# Mutating a Nanobody Loop Against a TPM Domain Surface

The target is a TPM domain-containing protein from Sphingobacteriaceae, and the binder, a nanobody, covers a surface built from helices, strands and a connecting loop. The effect of every mutation was inferred from how favorably a structure prediction model judged the modelled interface. Structures and outcomes alike are computed; nothing was measured.

Target sequence: MNFSLKAILFFLVISTACGQSEKPAALSFPKSSGRVNDFGGIYSPSEEITIDSLIKSFESRSDVEIKVVSLDSTMTTVEGFNSYILRLARYWELGKKSGKDNGVLIGISPAFQRVRITNGLGLEMVLTDVEIKMILDDSMFPLFRKGEYFNGTKVGLTELTRLLEK

Starting nanobody sequence: QVQLVESGGGLVQAGGSLRLSCAASGRISDNYSMGWFRQAPGKERDIVAAISWGDGKTYYADSVKGRFTISRDNAKNTVYLQMNSLKPEDTAVYYCNAFPGKDGPYDWNSSWGQGTQVTVSS

Residues are numbered sequentially along each chain, not by an antibody scheme. The covered surface is mixed in character. Target residues Phe81, Phe141, Phe144 and Tyr149 offer aromatic surface, Val130 and Met134 offer aliphatic surface, and charge comes from Arg114, Arg116, Lys133 and Asp129. The strand residues Gln113 and Val115 also present backbone groups for hydrogen bonding.

Most of the binder's contacts came from its third CDR loop (CDR3), which includes residues 97 to 110. In the starting design, binder Trp108 filled a broad patch around target Pro110, Phe141 and Phe144, and binder Tyr106 packed on target Lys133, Leu136 and Phe141. Binder Phe37 and Ile47, from the framework, packed on target Met134 and Val130. Each design below was built on the running best, which was replaced only when a new design was predicted to bind better.

1. The first design combined proline 105 to aspartate with aspartate 107 to leucine, both in CDR3. Carrying this pair, the binder was, in relation to the running best, improved in predicted binding, and it was carried forward. Pro105 had packed on target Phe81, Asn82 and Arg114. Asp105 still packed on Phe81 and Asn82, and added a salt bridge with Arg114 and a backbone hydrogen bond to Asn82. Asp107 had made only slight contact, whereas Leu107 packed on Gln113 and Arg114. A likely reason is that a negative charge at 105 suits the positive Arg114, though the two mutations were not separated.

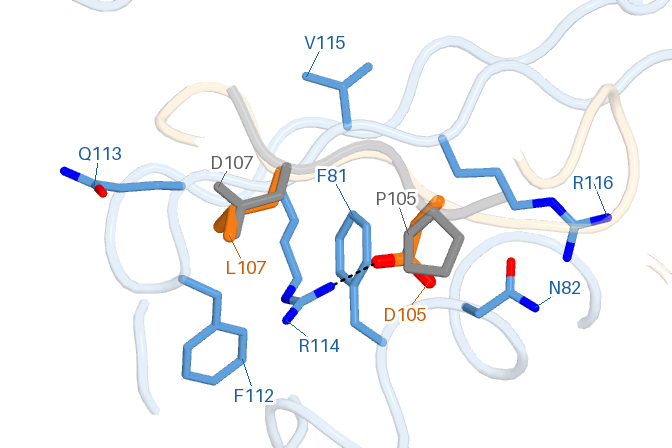
Proline 105 to aspartate and aspartate 107 to leucine, with the old side chains in gray, the new ones in orange and target residues, including Phe81, Asn82, Gln113 and Arg114, in blue. In every panel, a dashed line is a polar contact in that particular model; the text follows the consensus of the predictions, so the two can differ.

2. The next design carried glycine 101 to serine, lysine 102 to proline and aspartate 103 to asparagine, three neighbors in CDR3. This triple variant was predicted to be a stronger binder than the running best, and it took that place. Lys102 had formed a salt bridge with target Glu124 and packed on Leu127, Thr128, Asp129 and Ile132; Pro102 kept only a light touch on Asp129. In exchange, Ser101 hydrogen-bonded to Asp129, and the Asn103 side chain hydrogen-bonded to Arg116 and to the backbone of Ile117. The backbone of Asn103 also bonded to Arg116 and Asp129. The new polar contacts may have outweighed those lost with the lysine, but the three mutations cannot be credited individually.

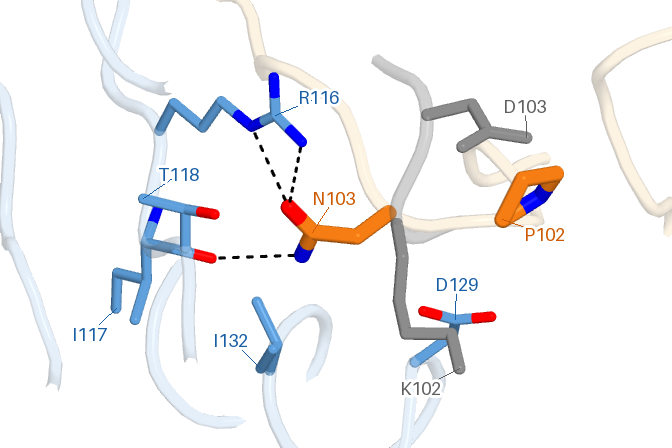
Lysine 102 to proline and aspartate 103 to asparagine, near target residues Arg116, Ile117, Asp129 and Ile132.

3. Phenylalanine 99 to lysine, asparagine 103 to lysine and tryptophan 108 to tyrosine came together in the third design. My guess is that this combination weakens binding, and the modelled loss was large, so the running best stayed. Phe99 had packed on target Asp129, Val130 and Lys133, Asn103 had held Arg116 and Ile117, and Trp108 had covered its broad, largely aromatic patch. The model gave no reliable placement for the replacements, so their contacts cannot be compared. One plausible factor is the positive charge that Lys99 would bring toward Lys133.

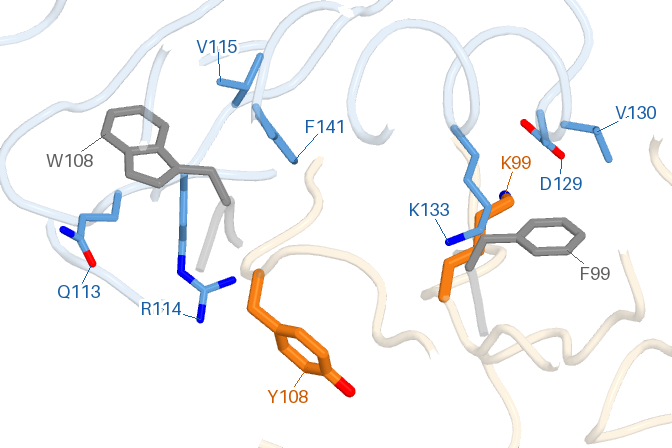
Tryptophan 108 to tyrosine and phenylalanine 99 to lysine, beside target residues Gln113, Val130, Lys133 and Phe141.

4. Asparagine 103 to arginine was paired with tyrosine 106 to glycine. Carrying both, the binder was, in relation to the running best, severely impaired in predicted binding, and it was set aside. Arg103 gained a salt bridge with target Asp129 and packed on Leu127 and Ile132, but its side chain no longer bonded to Arg116 or the Ile117 backbone. Gly106 kept the backbone pairing with Val115 and lost all packing on Lys133, Leu136 and Phe141. The missing aromatic ring probably contributed, since glycine has no side chain to cover that surface.

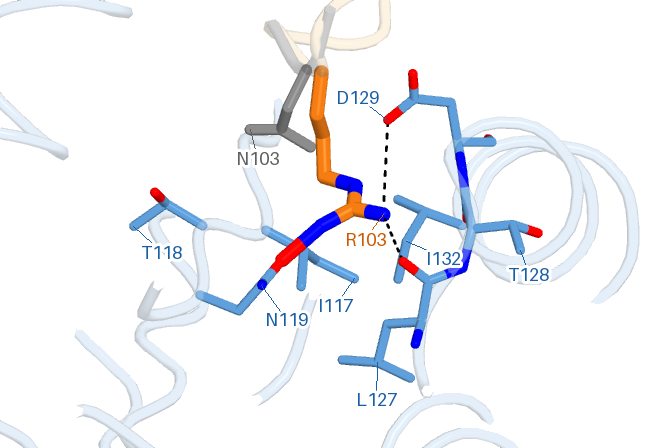
Asparagine 103 to arginine, among target residues Ile117, Asn119, Leu127 and Asp129.

5. The fifth design held proline 100 to serine and asparagine 103 to tyrosine. This variant was predicted to be a far weaker binder than the running best, which was kept. Pro100 had made only slight contact with target Asp129, while Asn103 had bonded to Arg116, Asp129 and the Ile117 backbone. Neither new residue was positioned with confidence, so the contacts do not explain the result; losing the asparagine's polar contacts is one possible cause.

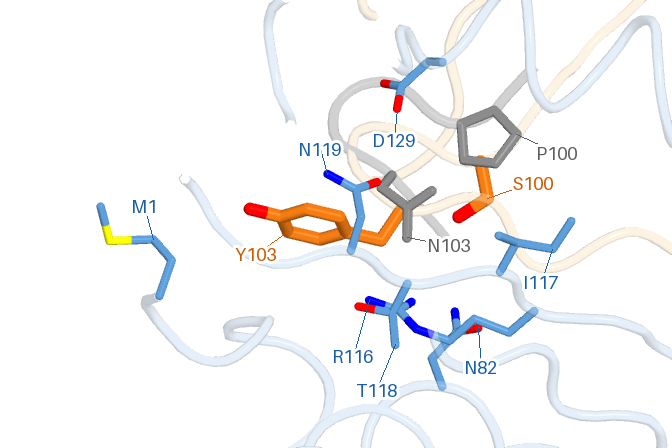
Asparagine 103 to tyrosine and proline 100 to serine, near target residues Arg116, Ile117 and Asp129.

6. Phenylalanine 99 to tyrosine, glycine 104 to lysine and serine 110 to methionine were introduced together. My guess is that this set weakens binding, again with a large predicted drop, and the running best was unchanged. Phe99 had packed on target Asp129, Val130 and Lys133; Gly104 lay lightly against Asn82, Val115 and Arg116; Ser110 only grazed Arg145. The modelled pose was too uncertain to show what replaced these contacts. A lysine at 104 would place positive charge near Arg116, which may have been unfavorable.

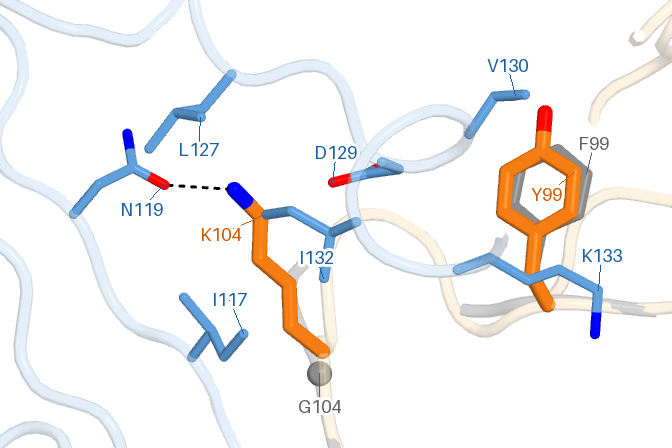
Glycine 104 to lysine and phenylalanine 99 to tyrosine, with target residues Asp129, Val130 and Lys133.

7. Serine 101 to phenylalanine accompanied asparagine 103 to alanine. Carrying these mutations, the binder was, in relation to the running best, greatly impaired in predicted binding, and it was dropped. Ser101 had hydrogen-bonded to target Asp129, but Phe101 only brushed it. Ala103 lost every hydrogen bond that Asn103 had made to Arg116, Asp129 and Ile117. Both replacements have nonpolar side chains, which probably suit this polar patch poorly.

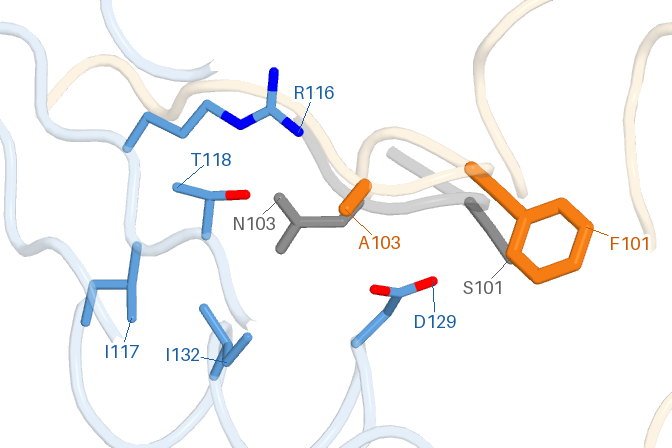
Asparagine 103 to alanine and serine 101 to phenylalanine, near target residues Arg116, Ile117 and Asp129.

8. This design combined asparagine 97 to glutamine, glycine 104 to phenylalanine and aspartate 105 to threonine. The triple variant was predicted to be a much weaker binder than the running best, which stayed in place. Gln97 kept the hydrogen bond to target Lys133 but not the packing, and Phe104 gained no more than the light contacts of glycine. Thr105 still packed on Phe81 and bonded to Asn82, yet the salt bridge with Arg114 was gone. Threonine carries no charge to offer that arginine, a probable part of the loss.

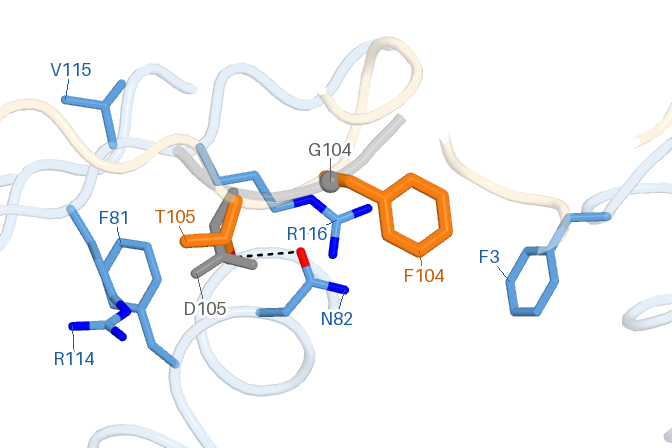
Aspartate 105 to threonine and glycine 104 to phenylalanine, around target residues Phe81, Asn82, Arg114 and Arg116.

9. Asparagine 103 to aspartate was combined with leucine 107 to phenylalanine. My guess is that the pair weakens binding, and strongly so by the model's estimate; the running best was retained. Asp103 formed a salt bridge with target Arg116 but gave up the hydrogen bonds to Asp129 and the Ile117 backbone. Phe107 packed on Gln113 and Arg114 just as Leu107 had. The likeliest problem is the negative charge of Asp103 sitting close to Asp129.

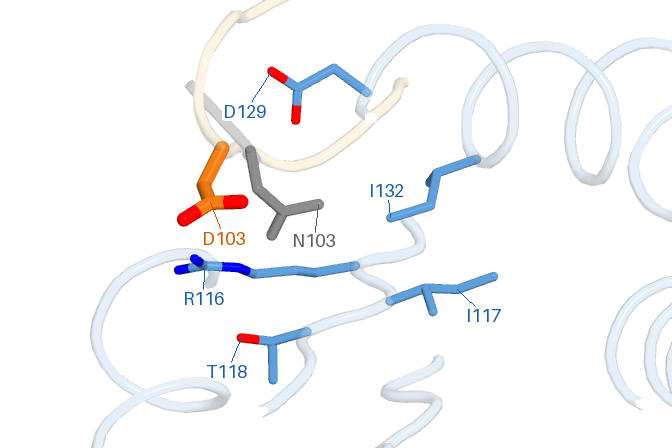
Asparagine 103 to aspartate, between target residues Arg116, Ile117 and Asp129.

10. Asparagine 103 to glycine and glycine 104 to glutamate formed the next design. Carrying them, the binder was, in relation to the running best, heavily impaired in predicted binding, and it went no further. Asn103 had supplied side-chain hydrogen bonds to target Arg116 and the Ile117 backbone, which glycine cannot make. No trustworthy pose emerged for either new residue, so the effect of Glu104 remains unclear.

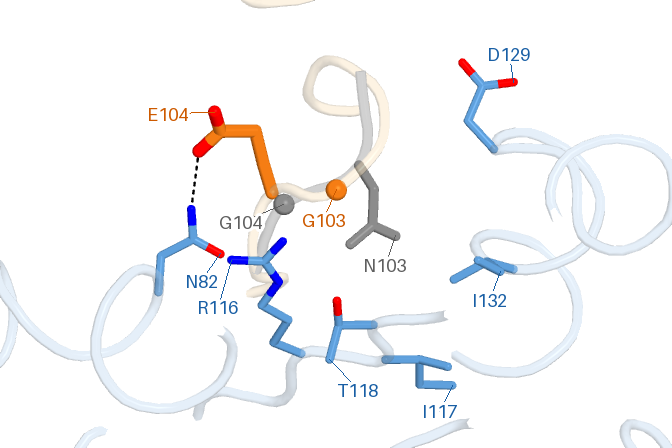
Asparagine 103 to glycine and glycine 104 to glutamate, near target residues Asn82, Arg116 and Asp129.

11. Serine 101 to arginine came with proline 102 to valine. The double variant was predicted to be a far weaker binder than the running best, which was left as it was. Arg101 lost the hydrogen bond to target Asp129 and touched it only lightly, as did Val102. The binder's pose also shifted, and the unmutated Asn103 lost its bonds to Asp129 and the Ile117 backbone. The damage thus seems to have spread beyond the mutated residues, though the contacts do not show which mutation caused it.

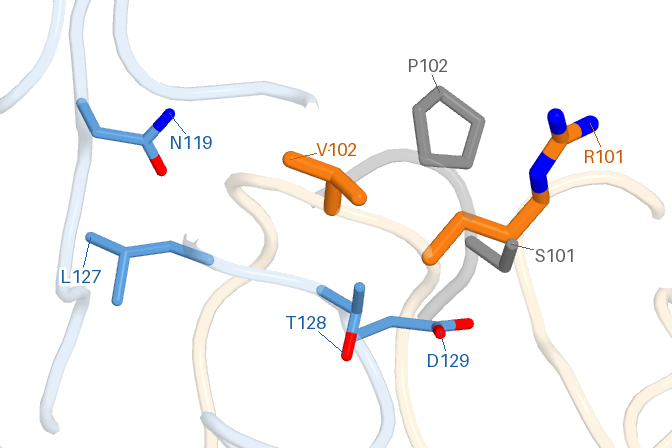
Proline 102 to valine and serine 101 to arginine, near target residues Leu127, Thr128 and Asp129.

12. Phenylalanine 99 to methionine, serine 101 to glycine and leucine 107 to proline were made together. My guess is that they weaken binding, with a large modelled loss, so the running best carried on. Met99 still packed on target Val130 and Lys133 but not Asp129, and Pro107 kept Arg114 but not Gln113. Gly101 has no side chain to hydrogen-bond with Asp129, a plausible part of the loss. Asn103 again lost its bonds to Asp129 and the Ile117 backbone.

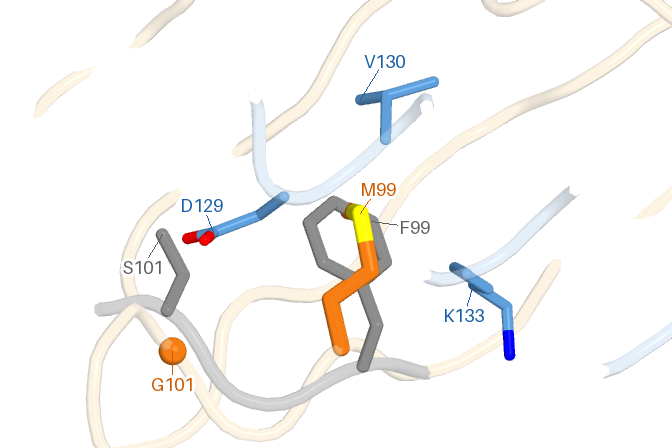
Phenylalanine 99 to methionine and serine 101 to glycine, beside target residues Asp129, Val130 and Lys133.

13. Phenylalanine 99 to leucine, serine 101 to leucine and tyrosine 106 to arginine made up this design. Carrying all three, the binder was, in relation to the running best, badly impaired in predicted binding, and it was not adopted. Tyr106 had packed on target Lys133, Leu136 and Phe141, and Ser101 had bonded to Asp129. The new side chains could not be placed reliably. Arg106 would bring positive charge toward Lys133, which may have counted against it.

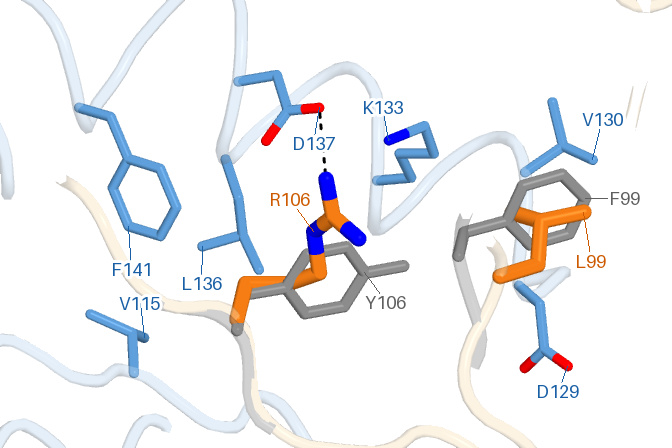
Tyrosine 106 to arginine and phenylalanine 99 to leucine, near target residues Val130, Lys133, Leu136 and Phe141.

14. Asparagine 97 to arginine, phenylalanine 99 to methionine and glycine 104 to methionine followed. This variant was predicted to be a much weaker binder than the running best, which held its place. Asn97 had both hydrogen-bonded to and packed on target Lys133. The model was unsure where the mutated residues lay, but an arginine at 97 would set like charge against that lysine, a possible cause.

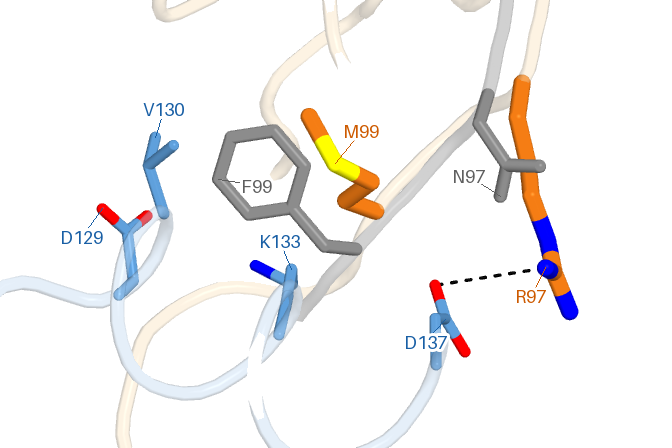
Phenylalanine 99 to methionine and asparagine 97 to arginine, around target residues Asp129, Val130 and Lys133.

15. Asparagine 103 to threonine was joined by asparagine 109 to tyrosine. My guess is that this pair weakens binding, by a wide predicted margin, and the running best remained. Thr103 kept a side-chain hydrogen bond to target Arg116 and a backbone one to Asp129, but lost the bond to the Ile117 backbone. Tyr109 exchanged a hydrogen bond to Gln113 for packing on Gln113 and Arg145. These changes look modest beside so large a drop, which the contacts do not fully explain.

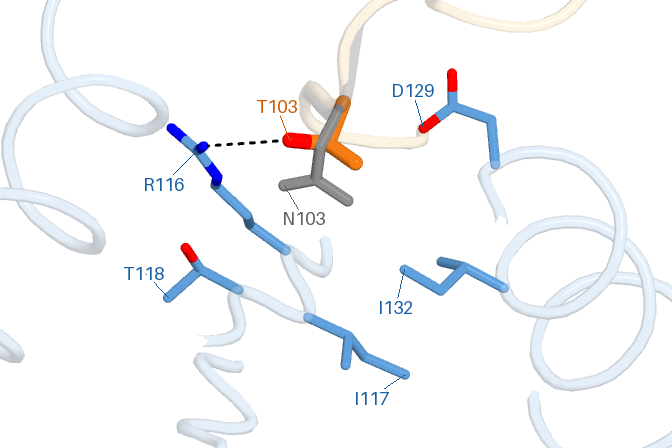
Asparagine 103 to threonine, near target residues Arg116, Ile117 and Asp129.

16. Proline 100 to tyrosine was tried with leucine 107 to valine. Carrying both, the binder was, in relation to the running best, markedly impaired in predicted binding, and it was discarded. Tyr100 touched target Asp129 as lightly as Pro100 had. Val107 packed on Arg114 but no longer on Gln113, perhaps because its side chain is smaller. The unmutated Asn97 also lost its hydrogen bond to Lys133, yet the contacts alone do not account for the size of the loss.

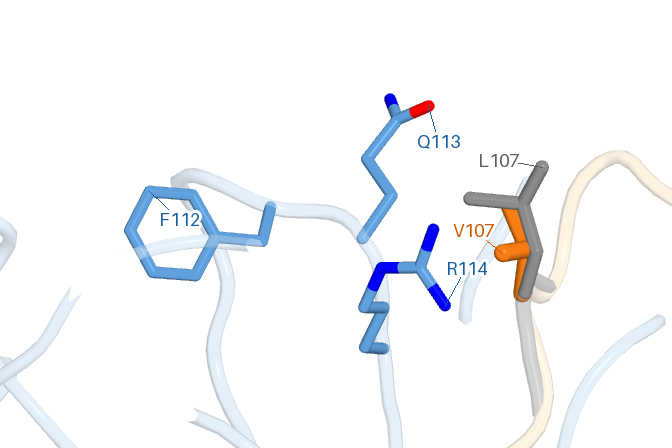
Leucine 107 to valine, against target residues Phe112, Gln113 and Arg114.

17. Asparagine 103 to tyrosine returned, now with aspartate 105 to glutamate. This variant was predicted to be a weaker binder than the running best, a plain loss rather than a large one, and the running best stood. Glu105 preserved the salt bridge with target Arg114 and the packing on Phe81 and Asn82, as its matching charge would allow. Tyr103 kept only a backbone hydrogen bond to Asp129, losing those to Arg116 and Ile117, which probably explains some of the decline.

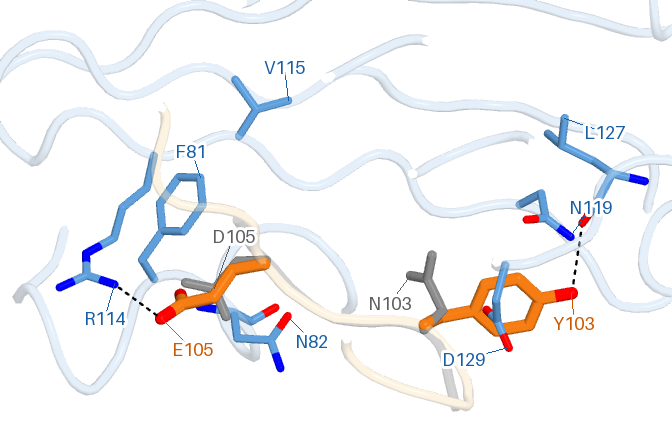
Aspartate 105 to glutamate and asparagine 103 to tyrosine, near target residues Asn82, Arg114 and Asp129.

The overall best was therefore the second design, which joined the mutations at 105 and 107 to those at 101, 102 and 103. It was predicted to bind far better than the starting nanobody, with a confident modelled interface.

Final nanobody sequence: QVQLVESGGGLVQAGGSLRLSCAASGRISDNYSMGWFRQAPGKERDIVAAISWGDGKTYYADSVKGRFTISRDNAKNTVYLQMNSLKPEDTAVYYCNAFPSPNGDYLWNSSWGQGTQVTVSS

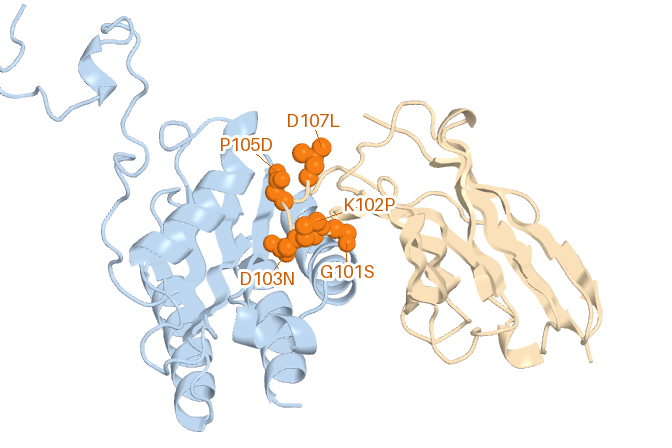
The whole final complex, with the target in pale blue, the binder in pale orange and the side chains that differ from the start shown as orange spheres.

What this target wants, as far as the predictions show, is a CDR3 that matches each part of a mixed surface. They favor asparagine at binder position 103, where the side chain reaches target Arg116 and the Ile117 backbone. Every replacement there was predicted to be worse, whether charged, aromatic or small, and none that could be placed kept the Ile117 bond. Each had at least one companion mutation, however, so the asparagine's own share is uncertain.

At 105 the predictions favor an acidic side chain facing Arg114. Glutamate kept that salt bridge and threonine did not, though neither was tested alone. Serine at 101 suits Asp129 better than the larger or nonpolar side chains tried, again only in combination. Around Val130, Lys133, Leu136 and Phe141, the predictions favor keeping Phe99 and Tyr106, and Trp108 over its broad patch. Leucine at 107 fits beside Gln113 and Arg114, and asparagine at 97 suits Lys133.

The features to avoid are added positive charge facing Lys133, negative charge at 103 close to Asp129, and any replacement of Gly104, since all those tried accompanied large predicted losses. Contacts should also be weighed rather than counted: Lys102 made many, yet the design that gave them up was predicted to be better.